Designing a minibinder against the immunity protein Tdi1

A phenylalanine stands out from a target helix, with aspartates to one side and arginines to the other. This site belongs to a T6SS immunity protein Tdi1 C-terminal domain-containing protein from Cupriavidus. Structures and effects on binding are presumably sensible estimates from a prediction, and none has been measured.

Target sequence: MSELNLEFSLSQNKSATDLGFPAGNRVGQIVLSVLDSGKSYVILDVEWNLDELVGWFKDNKSHMEKESLPTFVQWCGSIHRSIETTYENFDAYLDEQLDELFEYRRRHEICFGMRGVKIPAIYIGIGELGSEVSGERNGVRFCYAVDLKAFLGRLAN

Starting binder: MKNARKLYYLFKDDYRDFLADVIQNYPLEEREEIMENAEVIFISSIVSEAKATGIKLTAEDFEEYLDELQELTDEYLR

Predicted complex (target, then binder):
Amino acid sequence: MSELNLEFSLSQNKSATDLGFPAGNRVGQIVLSVLDSGKSYVILDVEWNLDELVGWFKDNKSHMEKESLPTFVQWCGSIHRSIETTYENFDAYLDEQLDELFEYRRRHEICFGMRGVKIPAIYIGIGELGSEVSGERNGVRFCYAVDLKAFLGRLAN
Amino acid sequence: MKNARKLYYLFKDDYRDFLADVIQNYPLEEREEIMENAEVIFISSIVSEAKATGIKLTAEDFEEYLDELQELTDEYLR
């Protein structure tokens, strides 16, 4: 099992109010990484509002720890691959199924925690093999088994 | 209207990316003008894609989806 980690460095050049957020929100470099077998792998490296991202994790913590993919979604090795495959075959699914999947994405896809950041899809949740983080970076797919309870617990203050 | 709904879901990620661009690149006071036609432009893009693939849809076929686009807009530009 790998360790999911979040690191933050405050921006010297941007403030929260420059981006339309309340004063006191922390804007800077957000790095999400996985420590796997003694090596650290960066999966996200962006500049944004940390308090928005942490708030999104807190709002969705229960779902990340407990909610599985919608039952109609065929498992393809990771949450990321399973969702990607579903959209590749979207004609096979009912509108109600696609609605359900989009609401799952709002709770599990990190881009929804960072409104002004365009990134490839990265998912956090419960897959068939347990708690995972999966997605794509620089054209390379990844999937890591991680302790989500420990990670989300460290974000709580 | 099944094809309209499915095409809408395919373009929904593009709309979210557009909202992210607006937040990233424009100060708060300029965003309202930029957003005046954004929803209509995205529905028109979907209609155009339907025509290119032989599916006949109109912007009116998507009127019920405008509330969903507005909800996402409100969430992002809040």

The binder has 78 residues in three helices, and its first helix lies across the phenylalanine, target Phe102. All swaps are in the binder. Each variant is built on and compared with the parent, the best design so far.

Variant 1. What happens when Leu28, early in the second helix, changes to Pro? Result: The variant ranks better and becomes the parent. Leucine has no lasting contact, whereas proline rests against target Gly20. Proline is well tolerated at the start of a helix, and its compact ring may suit the exposed backbone of a glycine. The gain comes even though binder Lys6 loses its contacts with target Tyr93 and Leu98 and a hydrogen bond to the Phe90 backbone.

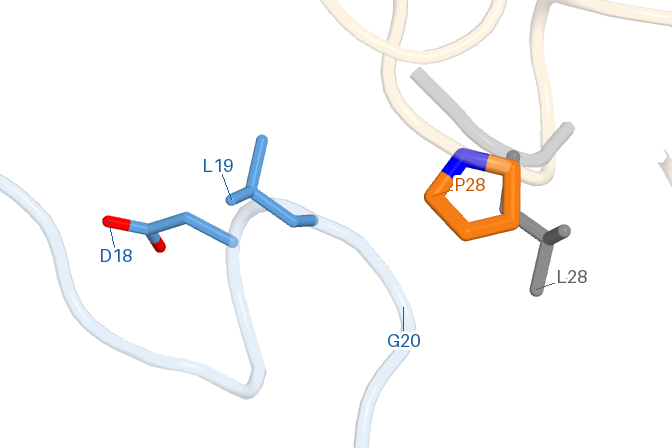
Leu28 to Pro near target Asp18, Leu19 and Gly20, with the old side chain gray, the new one orange and target residues blue. In every panel, a dashed line is a polar contact in that particular model; the text follows the consensus of the predictions, so the two can differ.

Variant 2. How does Asn3 to Thr, in the opening loop, fare with Ile43 to Leu in the second helix? Result: The pair ranks better, and both swaps are kept. Asn3 only grazes target Asp91, but threonine sits against target Asp95 and hydrogen-bonds to it, a natural pairing of hydroxyl and carboxylate. Binder Lys6 also regains target Tyr93 and Leu98. Position 43 stays off the interface, so threonine is the likelier cause, though it is not tested alone.

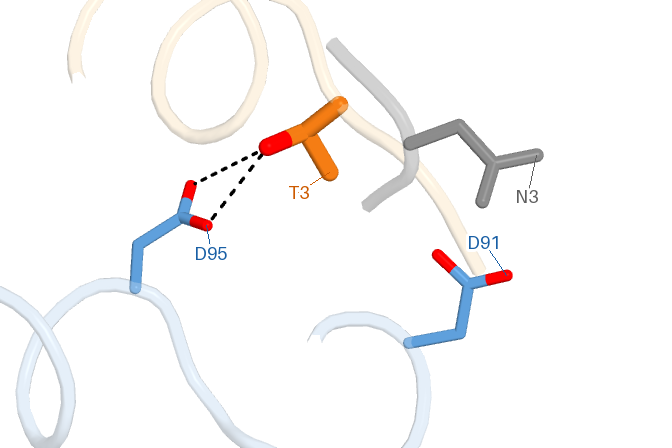
Asn3 to Thr beside target Asp91 and Asp95.

Variant 3. What comes of Leu10 to Ser and Lys12 to Leu in the first helix, plus Thr53 to Ser in the second? Result: This ranks better, and all three carry forward. Leu12 lies against target Phe102 as the lysine does, and a fully nonpolar side chain plausibly suits that ring better. Ser10 gives up most of leucine's contact with target Phe90, and position 53 has no steady contact either way. No single swap can take the credit.

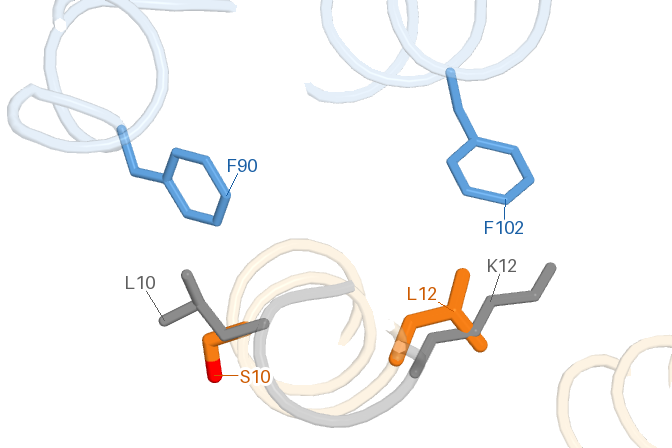
Lys12 to Leu and Leu10 to Ser with target Phe102 and Phe90.

Variant 4. What about Ile23 to Ala in the first helix and Leu72 to Val in the third? Result: The variant ranks far worse, and the prediction cannot place it reliably on the target. In the parent, Ile23 nestles against target Trp48 and Gly116, a surface that alanine is probably too short to cover. Leu72 only brushes target Arg106, but valine is less suited to a helix and may contribute.

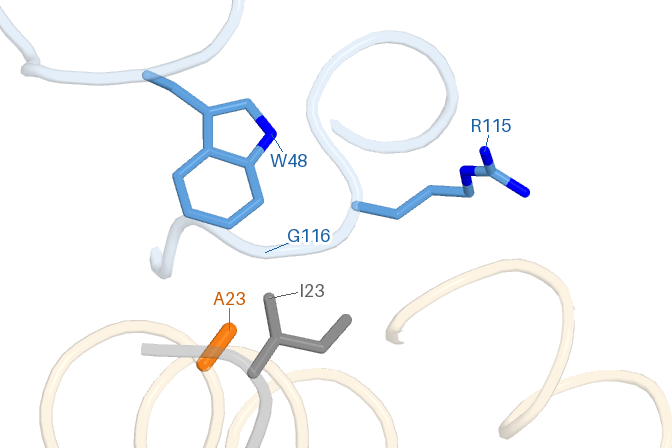
Ile23 to Ala near target Trp48, Arg115 and Gly116.

Variant 5. How does Lys2 to Leu, in the opening loop, do alone? Result: It ranks far worse. Both side chains make only glancing contact with target Asp91. Farther along, binder Arg16 loses its salt bridge to target Glu109, although it also escapes the like charge of target Arg105. The local contacts do not explain so large a drop.

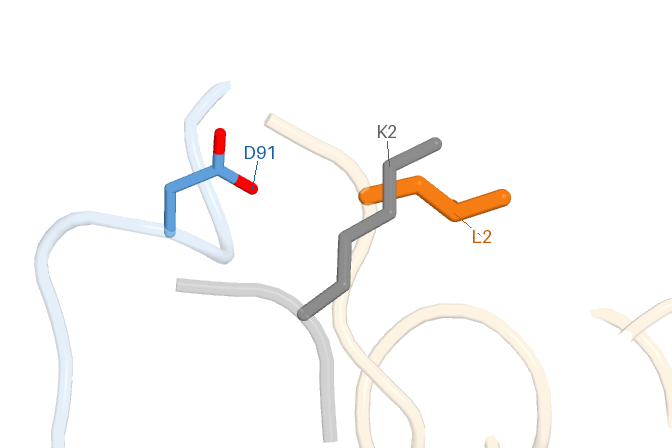
Lys2 to Leu beside target Asp91.

Variant 6. And if Lys2 changes to Arg, with Phe62 to Ile in the third helix? Result: The pair ranks worse. Arginine reaches target Asp91 and forms a salt bridge that lysine does not, which looks favorable. Position 62 has no steady target contact, but losing its aromatic ring might disturb the binder's own packing. A new salt bridge does not guarantee a better design.

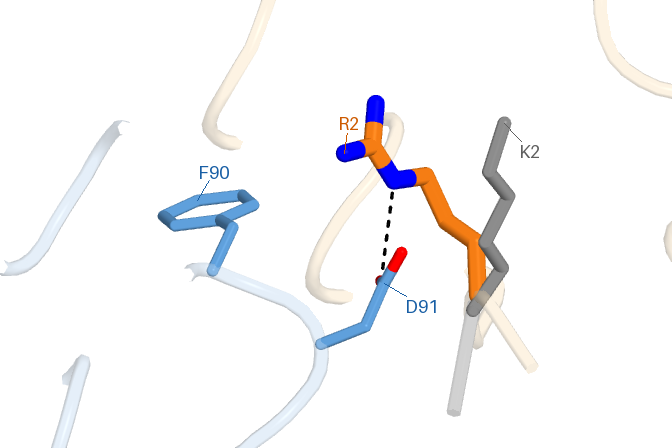
Lys2 to Arg near target Phe90 and Asp91.

Variant 7. What follows from Thr3 to Arg in the opening loop, with Asp17 to Tyr and Gln24 to Tyr in the first helix? Result: The design ranks far worse, with no dependable placement. In the parent, Thr3 hydrogen-bonds to target Asp95, Asp17 lies against target Lys118, and Gln24 hydrogen-bonds to the backbone of target Gly116. All three replacements are bulkier and may crowd these polar contacts, but their effects cannot be separated.

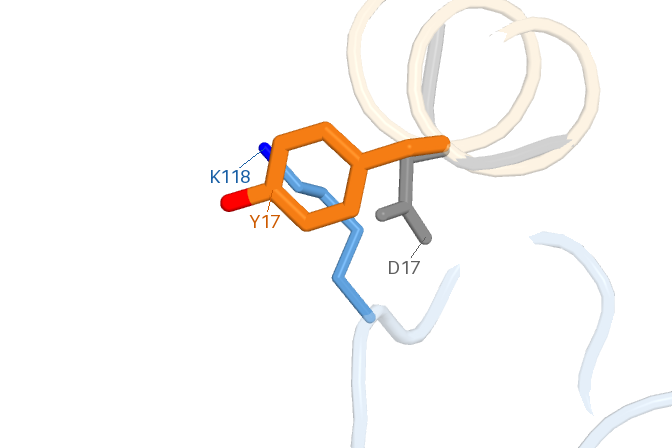
Asp17 to Tyr near target Lys118, with the variant overlaid on the parent's pose.

Variant 8. How do Phe11 to Val in the first helix and Glu39 to Thr in the second compare? Result: Together they rank better, giving a new parent. Neither position holds a steady target contact before or after, so the interface offers no explanation. The swaps may alter how the binder's helices settle against one another.

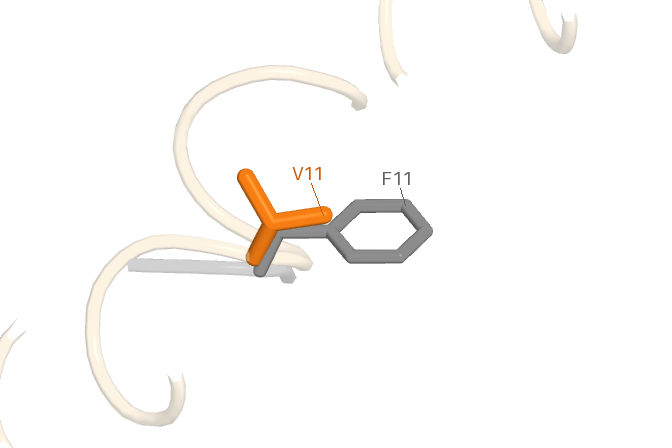
Phe11 to Val, with no target residue close enough to draw.

Variant 9. What does Lys2 to Leu do on this parent, paired with Asp67 to Lys in the third helix? Result: The ranking is about the same, and the parent stays. Position 2 again just grazes target Asp91, and position 67 is off the interface. The large drop of variant 5 does not recur, so the cost of leucine seems to depend on the surrounding sequence.

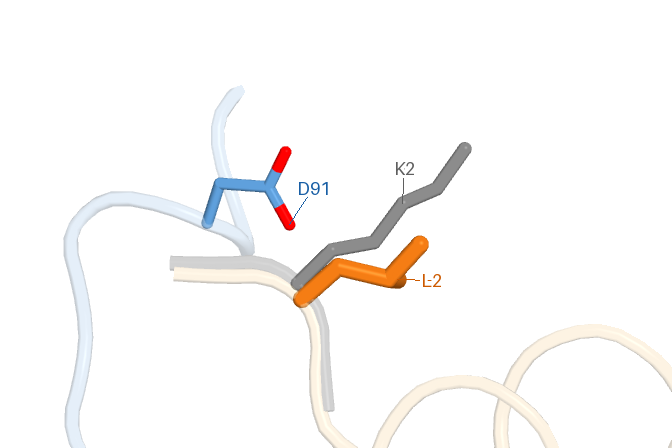
Lys2 to Leu next to target Asp91.

Variant 10. What happens with Tyr9 to Lys and Gln24 to Glu, both in the first helix? Result: They rank far worse, leaving the binder's position uncertain. The parent's Tyr9 fits among target Phe90, Leu98, Asp99 and Phe102 and hydrogen-bonds to Asp99. Lysine could pair with the aspartate but lacks a broad ring for the nonpolar patch. Glutamate, meanwhile, lacks the amide that Gln24 probably uses to bond to the target Gly116 backbone. Either loss could matter.

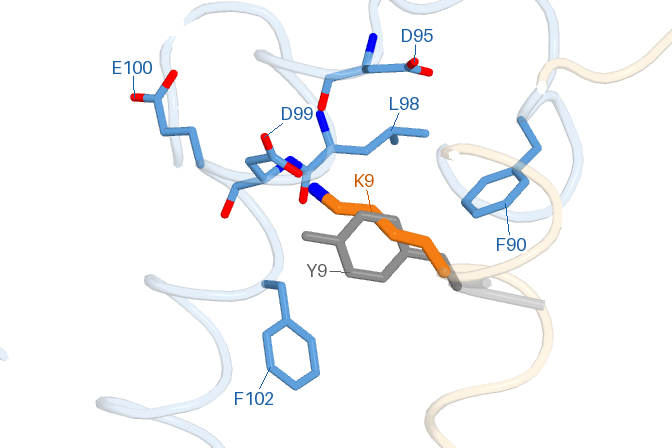
Tyr9 to Lys among target Phe90, Leu98, Asp99 and Phe102, superimposed on the parent's pose.

Variant 11. How about Thr3 to Asn in the opening loop, Arg16 to Asn in the first helix and Arg78 to Gln at the tail? Result: This set ranks far worse and yields no trustworthy complex. The parent's Arg16 forms a salt bridge with target Glu109 and lies along target Phe112 and Ile119, a reach that asparagine probably cannot match. Thr3 and its bond to target Asp95 go too. Arg78 bonds to target Arg115 through its own backbone, which glutamine could in principle also do.

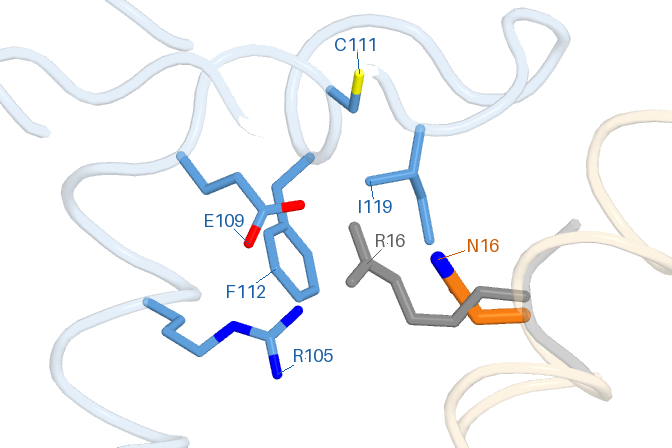
Arg16 to Asn near target Arg105, Glu109, Phe112 and Ile119, overlaid on the parent's pose.

Variant 12. What is the effect of Ala4 to Val in the first helix, with Asn37 to Ile and Ser45 to Arg in the second? Result: The variant ranks far worse. None of these positions contacts the target steadily. Elsewhere, binder Lys2 gains a salt bridge to target Asp91 and binder Gln24 a hydrogen bond to target Lys14, while binder Asp17 stops packing against target Ile119. These shifts hardly explain the drop, and strain within the binder is one possibility.

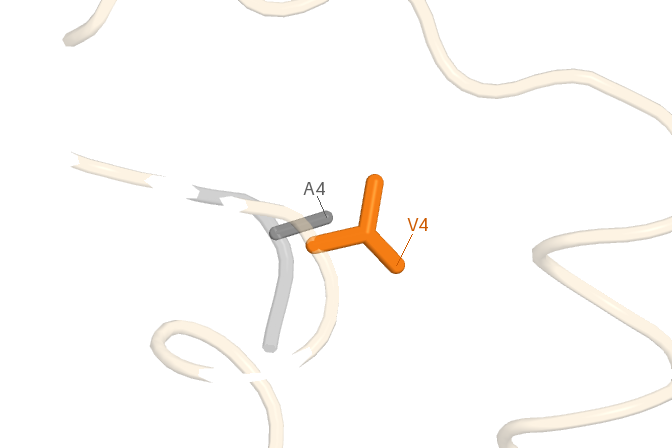
Ala4 to Val, with no target residue near enough to show.

Variant 13. Where do Leu12 to Ile and Asp17 to Val in the first helix, plus Leu77 to Gln in the third, leave the design? Result: It ranks worse. Ile12 still meets target Phe102, and Gln77 gives up only a faint touch on target Arg115. Val17 stays against target Lys118 but loses aspartate's packing and backbone hydrogen bond with target Ile119. Valine has no polar group for that bond, which makes it the leading suspect.

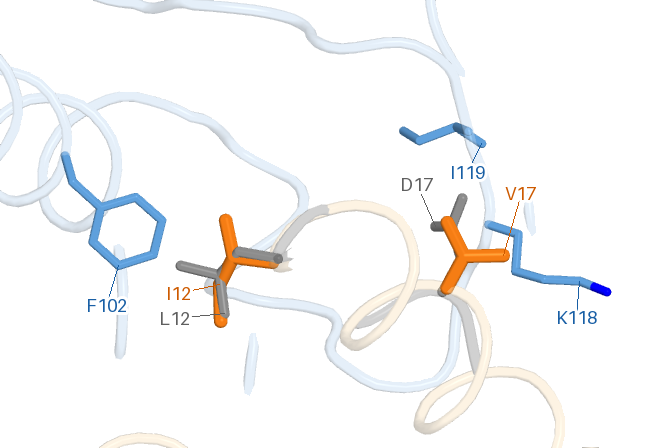
Asp17 to Val and Leu12 to Ile with target Phe102, Lys118 and Ile119.

Variant 14. What if Arg5 changes to Tyr and Asp13 to Ser in the first helix, and Arg31 to Lys in the second? Result: The combination ranks far worse, and no clear binding position emerges. The parent has salt bridges from Arg5 to target Asp99 and from Asp13 to target Arg105, and neutral replacements can form neither. Lys31 keeps its charge but may not reproduce arginine's hydrogen bond to the target Leu19 backbone.

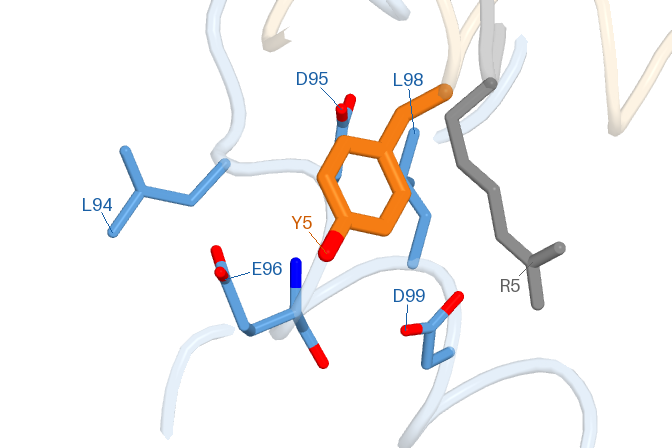
Arg5 to Tyr near target Asp95, Leu98 and Asp99, laid over the parent's pose.

Variant 15. How does Met1 to Ile, at the chain's start, fare with Arg16 to Phe and Asp21 to Glu in the first helix? Result: The three rank worse. Ile1 preserves the backbone hydrogen bond with target Asp91. Phe16 meets target Phe102 and Phe112 but gives up the salt bridge to target Glu109 and the contact with Ile119. Glu21 only skims target Lys118, where aspartate forms a salt bridge. The added aromatic packing apparently fails to repay these losses.

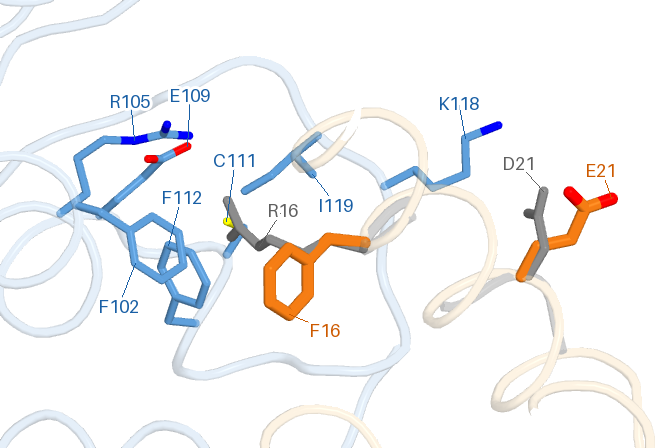
Arg16 to Phe and Asp21 to Glu with target Phe102, Glu109, Phe112 and Lys118.

Variant 16. What does Asp67 to Lys, in the third helix, do by itself? Result: The ranking holds about level, and the swap is not kept. Neither side chain engages the target, consistent with a position indifferent to charge. This also makes it less likely that Lys67 is what offsets Leu2 in variant 9.

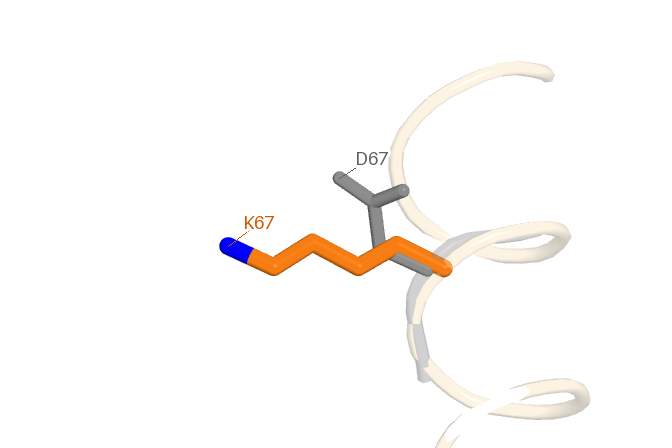
Asp67 to Lys, with no target residue within drawing range.

Variant 17. What comes of Arg5 to Met in the first helix with Leu72 to Val in the third? Result: The pair ranks far worse and cannot be placed with confidence. Methionine could mimic arginine's packing against target Asp95, but not its salt bridge to target Asp99. Both variants that remove Arg5 fall sharply, yet so do both that carry Val72, so the blame remains open.

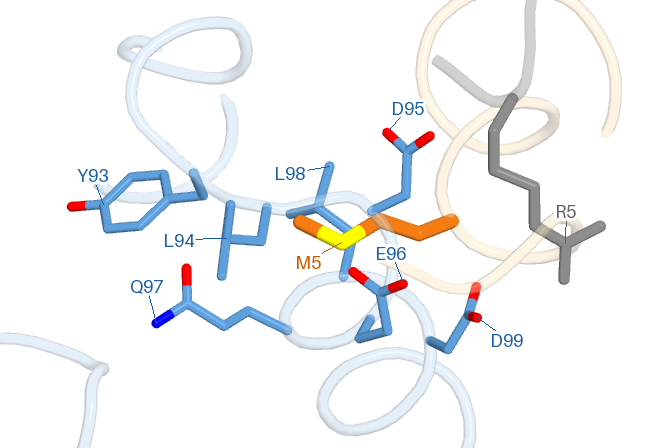
Arg5 to Met near target Asp95, Leu98 and Asp99, set onto the parent's pose.

Variant 18. How do Lys6 to Glu and Ala20 to Ser, both in the first helix, turn out? Result: They rank far worse, without a reliable predicted complex. The parent's Lys6 lies against target Phe90, Asp91 and Leu98, hydrogen-bonds to the target Tyr93 backbone and forms a salt bridge with target Asp95. Glutamate would probably be repelled by those aspartates. Serine also adds a hydroxyl where Ala20 fits against target Gly116 and Val117, which may add to the cost.

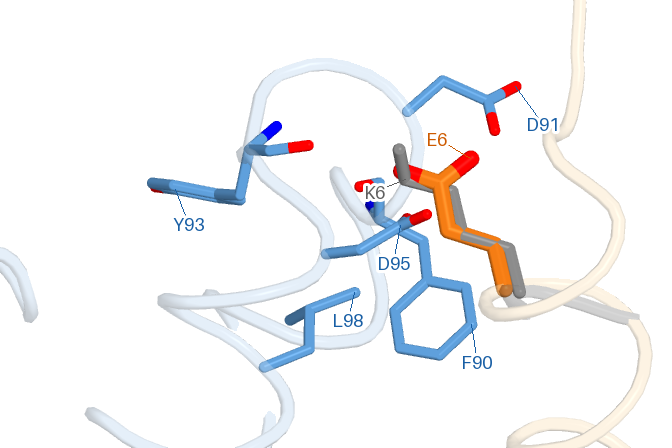
Lys6 to Glu among target Phe90, Asp91, Tyr93, Asp95 and Leu98, overlaid on the parent's pose.

The best design overall is variant 8, which ranks far better than the start and has a confidently predicted interface. It carries Asn3 to Thr, Leu10 to Ser, Phe11 to Val, Lys12 to Leu, Leu28 to Pro, Glu39 to Thr, Ile43 to Leu and Thr53 to Ser.

Final binder: MKTARKLYYSVLDDYRDFLADVIQNYPPEEREEIMENATVIFLSSIVSEAKASGIKLTAEDFEEYLDELQELTDEYLR

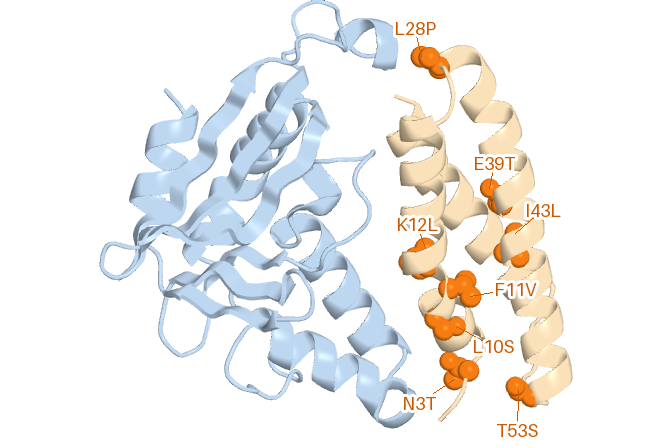
The whole final complex, with the target pale blue, the binder pale orange and the side chains that differ from the start as orange spheres.

The predictions favor a first helix that follows the target's changing chemistry, though most positions are tested only in combination. At the acidic end, they favor a small hydrogen-bonding Thr3 and positive Arg5 and Lys6, facing target Asp95 and Asp99. In the middle, aromatic Tyr9 and nonpolar Leu12 cover the patch around target Phe102. Next come charge pairs: binder Asp13 with target Arg105, binder Arg16 with target Glu109, and the short binder Asp21 with target Lys118.

Along the target loop from Gly116 to Ile119, the favored binder residues are polar Asp17 and Gln24 for backbone hydrogen bonds and a small Ala20, with a branched, nonpolar Ile23 reaching target Trp48. Binder Pro28 and Arg31 meet target Gly20 and Leu19, while the binder's far end holds target Arg106 through Glu75 and target Arg115 through backbone bonds.

The predictions argue against removing or reversing the paired charges, replacing Tyr9, shrinking Ile23 or crowding the loop with large rings. They also advise against assuming that positions away from the target are free to change, since swaps there can move the ranking in either direction.